Scientist: A serine at the very end of the target's chain shares the binding site with the methionine at its start. The target is a VapC family toxin of a type II toxin-antitoxin system, from an unclassified Daejeonella, and this sequence may be just one domain of it: MASKIFLDANVILEYFLKREKQNESRAIFLQIQEGLVRGFTTSSVVQACGYFLIKSVGKETTREILLNMLRYITIIDCGHETVVLALNSIISDPEDAIQYHSALVNNIEFYITFDEDLIKYSASHLPIMTPDKFLNS

The starting nanobody, our first template, is: QVQLQESGGGLVEAGGSLRLSCLGSGLKKLSNVFGWFRQAPGKEREFVASINWKFGKTNYADSVKGRFTISRDNAKNTVYLQMSSLKPEDTAVYYCAGGGYPSGAVWGQGTQVTVSS

The two are predicted to dock like this:
Amino acid sequence: MASKIFLDANVILEYFLKREKQNESRAIFLQIQEGLVRGFTTSSVVQACGYFLIKSVGKETTREILLNMLRYITIIDCGHETVVLALNSIISDPEDAIQYHSALVNNIEFYITFDEDLIKYSASHLPIMTPDKFLNS
Amino acid sequence: QVQLQESGGGLVEAGGSLRLSCLGSGLKKLSNVFGWFRQAPGKEREFVASINWKFGKTNYADSVKGRFTISRDNAKNTVYLQMSSLKPEDTAVYYCAGGGYPSGAVWGQGTQVTVSS
């Protein structure tokens, strides 16, 4: 099976809201769509994306964007014990901690984000990096 | 623009070995992720193997694990697929993909592999 990668909200939003680093996110999305890597996120990331997309393009367009994305990006789950573990971890932001630990228990190989503060927690068993760092040799 | 060119396909008897090559060319950066895919007549294209060279990670489809090995030679800008213990069901057109930063991935033209029983 192709490599499993996790996308957080800032990577997804960078692409759909055509932000400054859109090209980096676009490259990741295209690799997922081509089957070169397998893309994953959480339902809470989808909720966060929905909030910002609704403000930009309205509810109907947001629903269409998110449904289309979920044809090639898979939702991973996280249980009670994983949330408790995450909140007891060294990652101070609760949302970041929960998303990172959700990726861990679902055997994600690379965690993709633009959040430089989160990247500081990168570890060998689940590296955290930008799309550019993941893609570029 | 990055271009990928496969070679090394051909006719081989069951149980035999073959090495496919994927040569990357272009002035732009090559991505860290390259993959091999295959498509048999009447079937959808399927994942075979991938390599993330920077992080030393390889992945394989279950149907080829233990028989196929993906590798990369950075000096030659070439990705390889070493195939051994070939079976008739490995018969397909093999495609290399990768190298399309910032545009994702580019695809080679494909190379035919035919395994006779």
């Amino acid at each position: 099976m192709a490599s499993k990668i996790f996308l957080d909200a800032n990577v997804i939003l960078e692409y759909f809201l055509k932000r400054e680093k859109q090209n980096e996110s676009r490259a990741i999305f295209l690799q997922i769509q081509e089957g070169l890597v397998r893309g994953f996120t959480t339902s809470s990331v989808v909720q966060a994306c929905g909030y910002f997309l609704i403000k930009s393009v309205g509810k109907e367009t947001t629903r269409e964007i998110l449904l289309n994305m979920l044809r090639y990006i898979t939702i991973i789950d996280c249980g009670h014990e994983t949330v408790v573990l995450a909140l007891n971890s060294i990652i101070s932001d609760p949302e970041d901690a929960i998303q990172y630990h959700s990726a861990l228990v679902n055997n994600i190989e690379f965690y993709i984000t633009f959040d430089e503060d989160l990247i500081k927690y990168s570890a060998s068993h689940l590296p955290i990096m930008t799309p550019d760092k993941f893609l570029n040799s | 623009q990055v271009q990928l060119q496969e070679s090394g396909g051909g006719l081989v008897e069951a149980g035999g070995s073959l090495r496919l090559s994927c040569l990357g060319s272009g002035l732009k950066k090559l991505s860290n992720v390259f993959g091999w895919f295959r498509q048999a007549p009447g079937k959808e294209r399927e994942f075979v193997a991938s390599i993330n060279w920077k992080f030393g990670k390889t992945n394989y489809a279950d149907s080829v694990k233990g028989r196929f090995t993906i590798s990369r030679d950075n000096a030659k800008n070439t990705v390889y697929l070493q195939m051994s213990s070939l079976k008739p069901e490995d018969t397909a057109v093999y495609y290399c993909a990768g190298g399309g930063y910032p545009s994702g991935a580019v695809w080679g033209q494909g190379t035919q592999v035919t395994v006779s029983s």

Colleague: Every structure and binding change here is a computed prediction, not an observation. Residues are numbered sequentially along each chain, without an antibody scheme. The binder initially covers both target termini, a hydrophobic patch of Leu36, Val37 and Phe134, and the nearby Glu109 and Phe110.

Scientist: Take p.Leu30Tyr/p.Phe55Leu/p.Lys57Arg/p.Asn59Glu. In CDR1, Leu30 grazes the target's Leu135 and Ser137. In CDR2, Phe55 rests on target Phe110 and Met129, Lys57 meets Phe110 and forms a salt bridge with Glu109, and Asn59 touches Ala2 and hydrogen-bonds to Ser3. What happens?

Colleague: The variant is predicted to diminish binding greatly, and no reliable pose emerges. Glu59 might be repelled by the target's Glu109, but four simultaneous mutations obscure the cause.

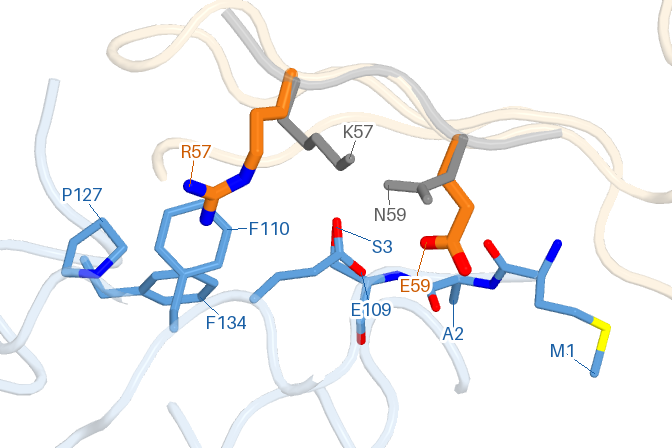
Mutations p.Asn59Glu/p.Lys57Arg laid onto the template's pose near target Ala2, Ser3 and Glu109, with old side chains gray, new ones orange and target residues blue. Each close-up shows one of several predicted models, with close polar atoms joined by dashes; the text goes by what most predictions agree on, which may be fewer bonds.

Scientist: What about p.Gly104Phe? This CDR3 glycine hydrogen-bonds through its backbone to the target's Gln31.

Colleague: It is predicted to diminish binding sharply, leaving the binder's placement uncertain. A backbone so close to the target may have no room for a ring, or may need glycine's conformational freedom.

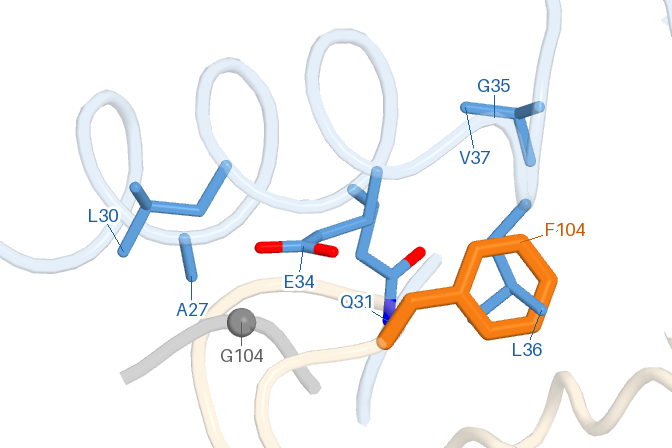
Mutation p.Gly104Phe laid onto the template's pose beside target Leu30, Gln31 and Glu34.

Scientist: Consider p.Lys29Asp/p.Val33Glu/p.Asn52Phe/p.Lys57Ser. In CDR1, Lys29 touches target Asn136, and Val33 sits on Leu36, Val37 and Phe134. In CDR2, Asn52 skims target Phe110 and Phe134, while Lys57 pairs with Glu109.

Colleague: Together they are predicted to diminish binding severely. The binder adopts another pose, with Glu33 against target Asn88, Ser89 and Ile90, and Phe52 against Leu85, Ser89 and His101. Asp29 and Ser57 find no lasting partner. A charge on the hydrophobic patch could disfavor the original pose, though that mutation isn't isolated.

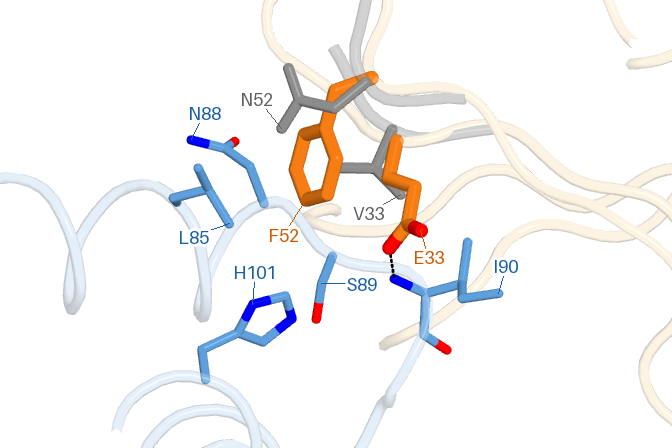
Mutations p.Val33Glu/p.Asn52Phe near target Leu85, Ser89 and Ile90, with the template laid onto the variant's pose.

Scientist: And p.Val33Asn alone, replacing the valine on that hydrophobic patch?

Colleague: That is predicted to diminish binding. Asn33 still touches target Leu36 and Phe134 and hydrogen-bonds to Gln31, but loses Val37. The binder's Gly104 gives up its own bond to Gln31. Although binder Ser31 and Tyr101 gain packing, burying a polar amide probably costs more than it returns.

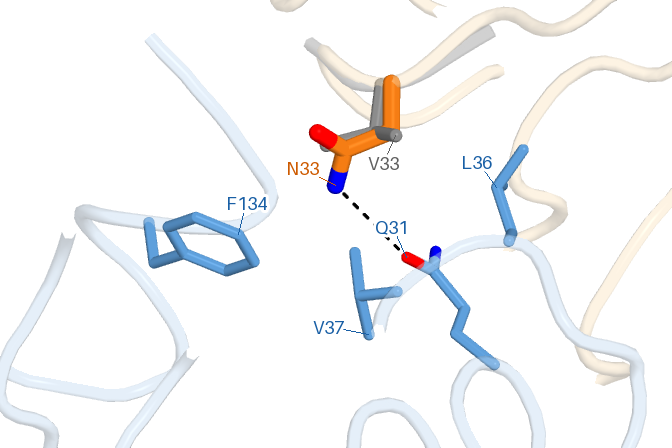
Mutation p.Val33Asn among target Gln31, Leu36, Val37 and Phe134.

Scientist: How does p.Leu30Gln/p.Ser31His/p.Val33Lys/p.Pro102Tyr fare? Val33 covers the patch, while the others make glancing contacts: Leu30 with target Leu135 and Ser137, Ser31 with Gln31 and Leu135, and CDR3's Pro102 with Asn23, Arg26 and Ala27.

Colleague: This set is predicted to diminish binding greatly, without a dependable pose. Lysine would suit the nonpolar patch poorly, but any of the four could contribute.

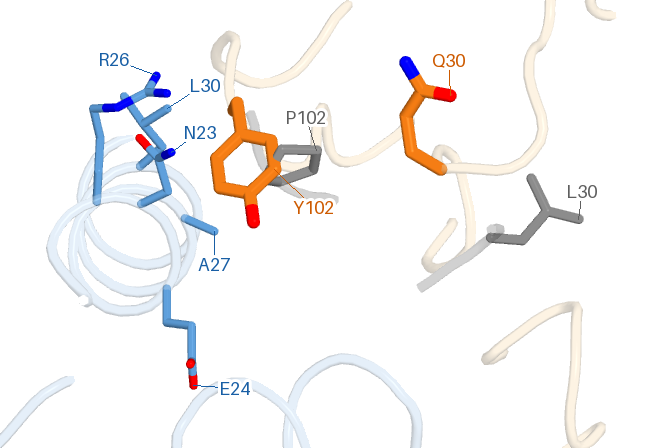
Mutations p.Pro102Tyr/p.Leu30Gln, shown with target Asn23, Arg26 and Ala27.

Scientist: Then p.Phe55Tyr adds a hydroxyl to the ring lying on target Phe110 and Met129.

Colleague: On this template, it is predicted to diminish binding steeply. The complex has no trustworthy arrangement, so contacts cannot explain why so small a change matters.

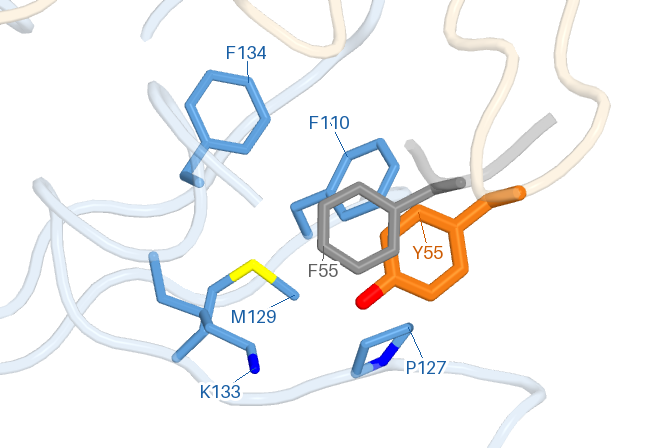
Mutation p.Phe55Tyr beside target Phe110, Met129 and Phe134.

Scientist: What of p.Pro102Gly, where the proline only brushes the target's helical Asn23, Arg26 and Ala27?

Colleague: It too is predicted to diminish binding greatly, with no convincing pose. Proline restricts the backbone and glycine frees it, so this residue may matter for shaping CDR3.

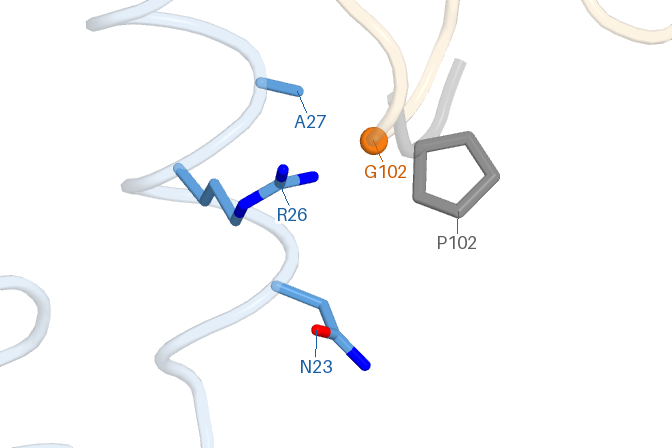
Mutation p.Pro102Gly near target Asn23, Arg26 and Ala27.

Scientist: Take p.Leu30Tyr/p.Asn32Gly/p.Asn59Glu/p.Ser103Asp. CDR1's Asn32 hydrogen-bonds along the target backbone from Phe134 to Ser137. Binder Leu30 skims that tail, Asn59 contacts target Ala2 and Ser3, and CDR3's Ser103 grazes the target's own Leu30.

Colleague: The combination is predicted to diminish binding heavily, and its pose is unresolved. It shares Tyr30 and Glu59 with an earlier unfavorable variant, which casts suspicion on them without separating their effects.

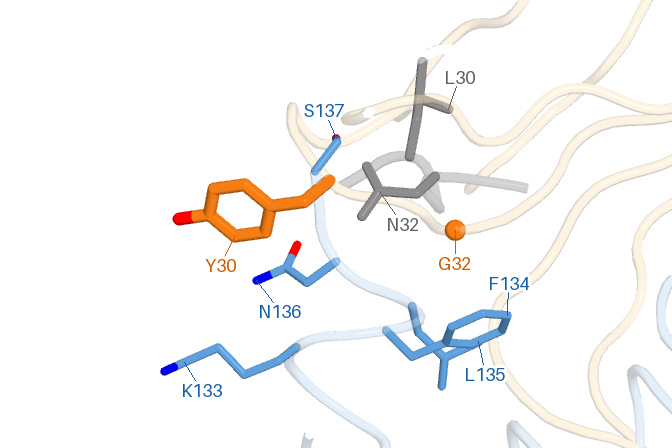
Mutations p.Asn32Gly/p.Leu30Tyr laid onto the template's pose beside target Phe134, Leu135, Asn136 and Ser137.

Scientist: And p.Asn59His, at the asparagine contacting target Ala2 and Ser3?

Colleague: This is predicted to boost binding, and it becomes the template. His59 packs against the target's Met1, Ala2 and Ser3 and hydrogen-bonds to Glu109, although binder Lys57 loses its salt bridge there. The imidazole probably helps by offering both a flat packing surface and a donor for the carboxylate.

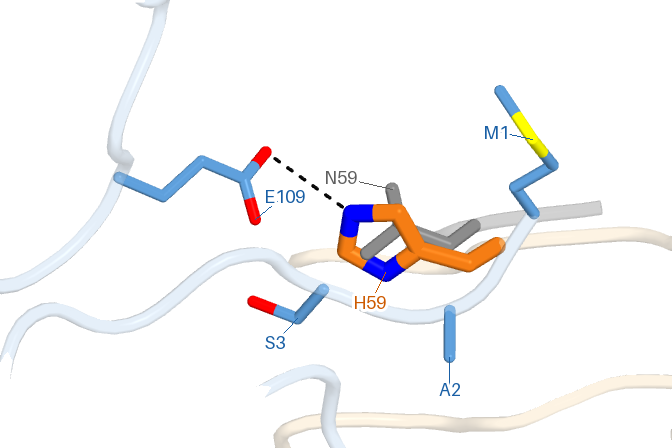
Mutation p.Asn59His with target Met1, Ala2, Ser3 and Glu109.

Scientist: With His59 in place, what does p.Val33Asn do? The valine still covers target Leu36, Val37 and Phe134.

Colleague: Again it is predicted to diminish binding. Asn33 bonds to target Gln31 and keeps Val37 and Phe134, this time losing Leu36, while binder His59 gains a bond to Ser3. On both templates, the patch appears to prefer nonpolar coverage to another hydrogen bond.

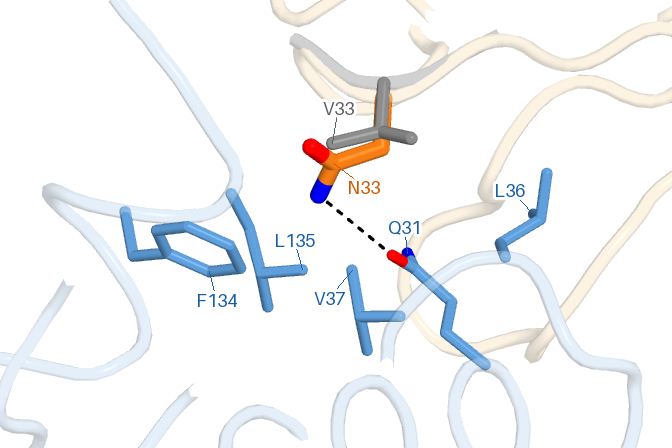
Mutation p.Val33Asn on the His59 template, with target Gln31, Leu36, Val37 and Phe134.

Scientist: Consider p.Asn32Tyr/p.Lys54Gly/p.Tyr101Phe/p.Ala105Leu. Asn32 bonds along the target's tail, and CDR2's Lys54 to the backbone of target Lys133. In CDR3, Tyr101 touches target Asn23 and Glu24 and bonds through its backbone to Asn136, while Ala105 touches Glu34.

Colleague: These are predicted to diminish binding greatly. Tyr32 packs against target Phe110, Met129, Phe134 and Ser137, Phe101 against Asn23, Glu24 and Leu135, and Leu105 against Leu30, Glu34 and Leu36. Gly54 has no persistent contact, and binder Trp107 loses its bond to Glu34. The added bulk may disturb the fit, but no single mutation can be blamed.

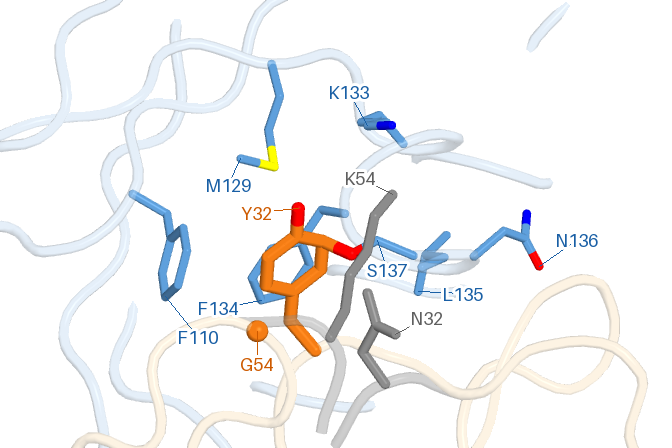
Mutations p.Asn32Tyr/p.Lys54Gly near target Phe110, Met129, Lys133, Phe134 and Ser137.

Scientist: What about p.Asn32Gly by itself, removing the side chain that bonds to target Phe134, Asn136 and Ser137?

Colleague: It is predicted to boost binding and joins the template. Gly32 makes a backbone-to-backbone hydrogen bond with target Ser137, as does binder Lys54, which releases Lys133. Binder Asn52 also bonds to Ser137, and Ser31 packs on Asn136, though Ala105 loses its packing on Glu34. The vacated space probably lets the target's terminus settle between CDR1 and CDR2. The earlier loss with Gly32 may therefore reflect its companion mutations or the older template.

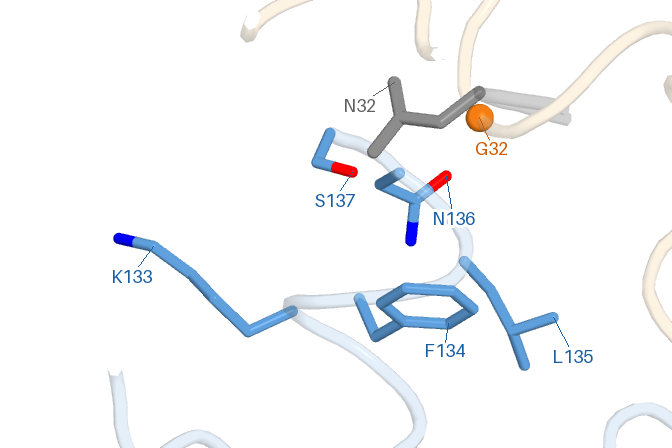
Mutation p.Asn32Gly beside target Phe134, Leu135, Asn136 and Ser137.

Scientist: And p.Lys54Arg? That lysine packs and bonds against target Ser137, near the like charge of Lys133.

Colleague: It is predicted to leave binding about the same, so the template keeps lysine. Arg54 retains the packing and the backbone bond with Ser137, a bond that presumably depends little on which long, basic side chain is present.

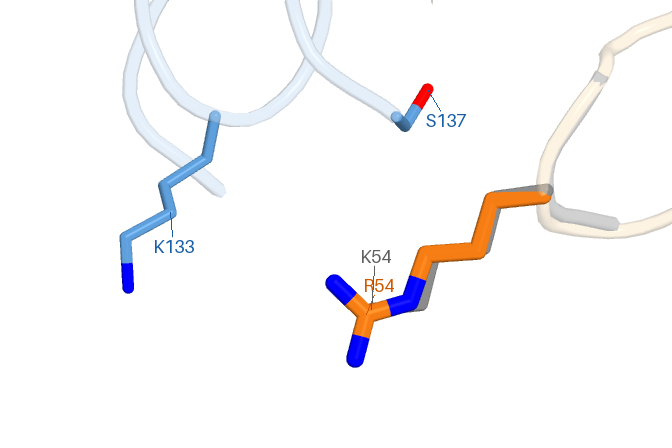
Mutation p.Lys54Arg near target Lys133 and Ser137.

Scientist: Take p.Phe55Tyr/p.Lys57His/p.Ala97Leu/p.Tyr101Phe. Phe55 now lies on target Phe110, Met129 and Ser137, and Lys57 again pairs with Glu109. CDR3's Ala97 grazes target Leu36, while Tyr101 touches Glu24, Ala27 and Leu135 and bonds to Asp132.

Colleague: The set is predicted to boost binding, and all four enter the template. Tyr55 keeps the same partners, His57 bonds to target Glu109 and packs on Phe110, and Leu97 rests against Leu36. Phe101 meets target Asn23, Glu24 and Leu135 without the Asp132 bond, and binder Ala105 loses a backbone bond to Glu34. Fuller packing may explain the gain, but the credit cannot be divided. Since Tyr55 alone was unfavorable on the starting design, its effect may depend on context.

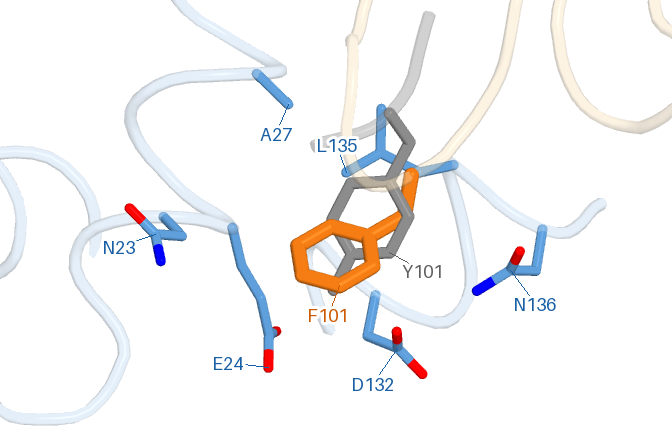
Mutation p.Tyr101Phe with target Asn23, Glu24, Asp132 and Leu135.

Scientist: What happens with p.Gly99Phe, at a CDR3 glycine with no consistent target contact?

Colleague: It is predicted to diminish binding greatly. Phe99 reaches target Leu30, Gln31 and Leu36, and binder Arg45 gains a salt bridge with Glu34, but Gly104 loses its backbone bond to Gln31. The ring probably pushes CDR3 out of position.

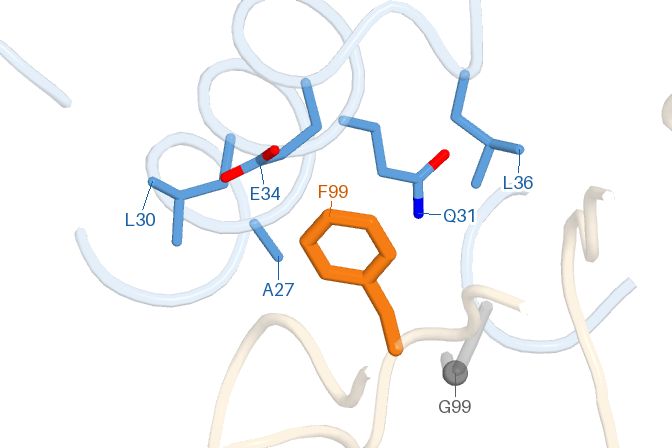
Mutation p.Gly99Phe among target Leu30, Gln31, Glu34 and Leu36.

Scientist: And p.Phe34Leu, where the CDR1 phenylalanine only skims target Leu36?

Colleague: Predicted binding is essentially unchanged, and the template stays. Leu34 touches target Leu36 just as lightly, so either hydrophobic residue seems adequate.

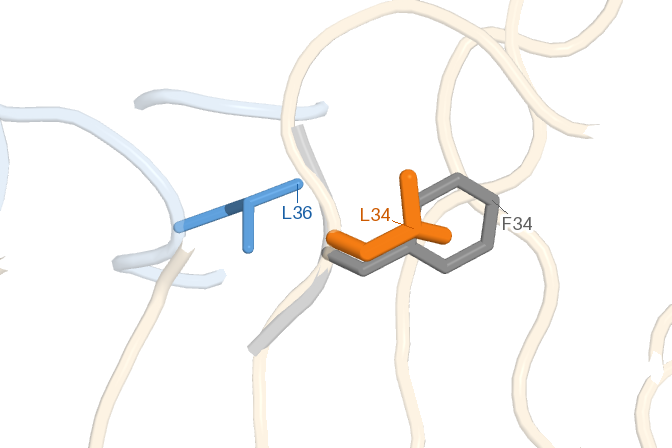
Mutation p.Phe34Leu near target Leu36.

Scientist: Which design comes out best overall?

Colleague: The template carrying p.Asn32Gly/p.Phe55Tyr/p.Lys57His/p.Asn59His/p.Ala97Leu/p.Tyr101Phe. These mutations are predicted to boost binding greatly over the start, with a confidently modelled interface. Its sequence is: QVQLQESGGGLVEAGGSLRLSCLGSGLKKLSGVFGWFRQAPGKEREFVASINWKYGHTHYADSVKGRFTISRDNAKNTVYLQMSSLKPEDTAVYYCLGGGFPSGAVWGQGTQVTVSS

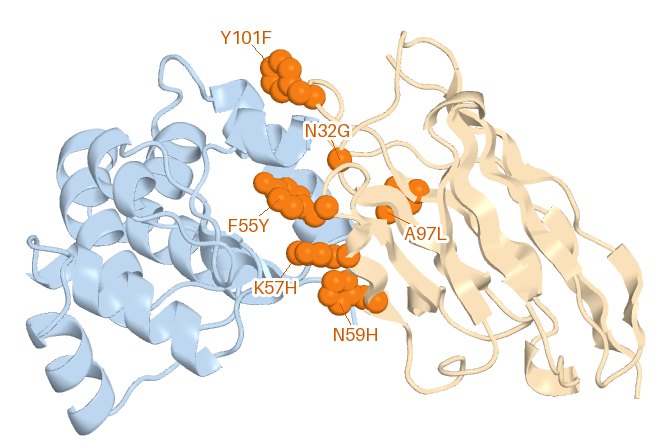
The whole final complex, with the target pale blue, the binder pale orange and side chains that differ from the start as orange spheres.

Scientist: So what does this target want from a binder?

Colleague: The predictions favor nonpolar cover around the target's Leu36, supplied by binder Val33, Phe37 and Leu97. They favor glycine at binder position 32, leaving room for target Ser137 to bond with Gly32, Asn52 and Lys54. At the target's other terminus, framework Phe47 packs and Tyr60 makes a backbone bond, while histidine at binder position 59 packs and reaches Glu109. The best design also has histidine at 57 for that glutamate, an aromatic ring at 55 over target Phe110 and Met129, and another at 101 against Asn23, Glu24 and Leu135, though these mutations earned their place only as a group.

The predictions disfavor polar or charged residues at binder position 33, bulky rings replacing Gly99 or Gly104, and glycine replacing Pro102. Glutamate at 59 is suspect but never isolated. Extra contacts are not enough: the favored designs cover the hydrophobic patch, accommodate the target's tail and preserve the backbone bond from binder Gly104 to target Gln31.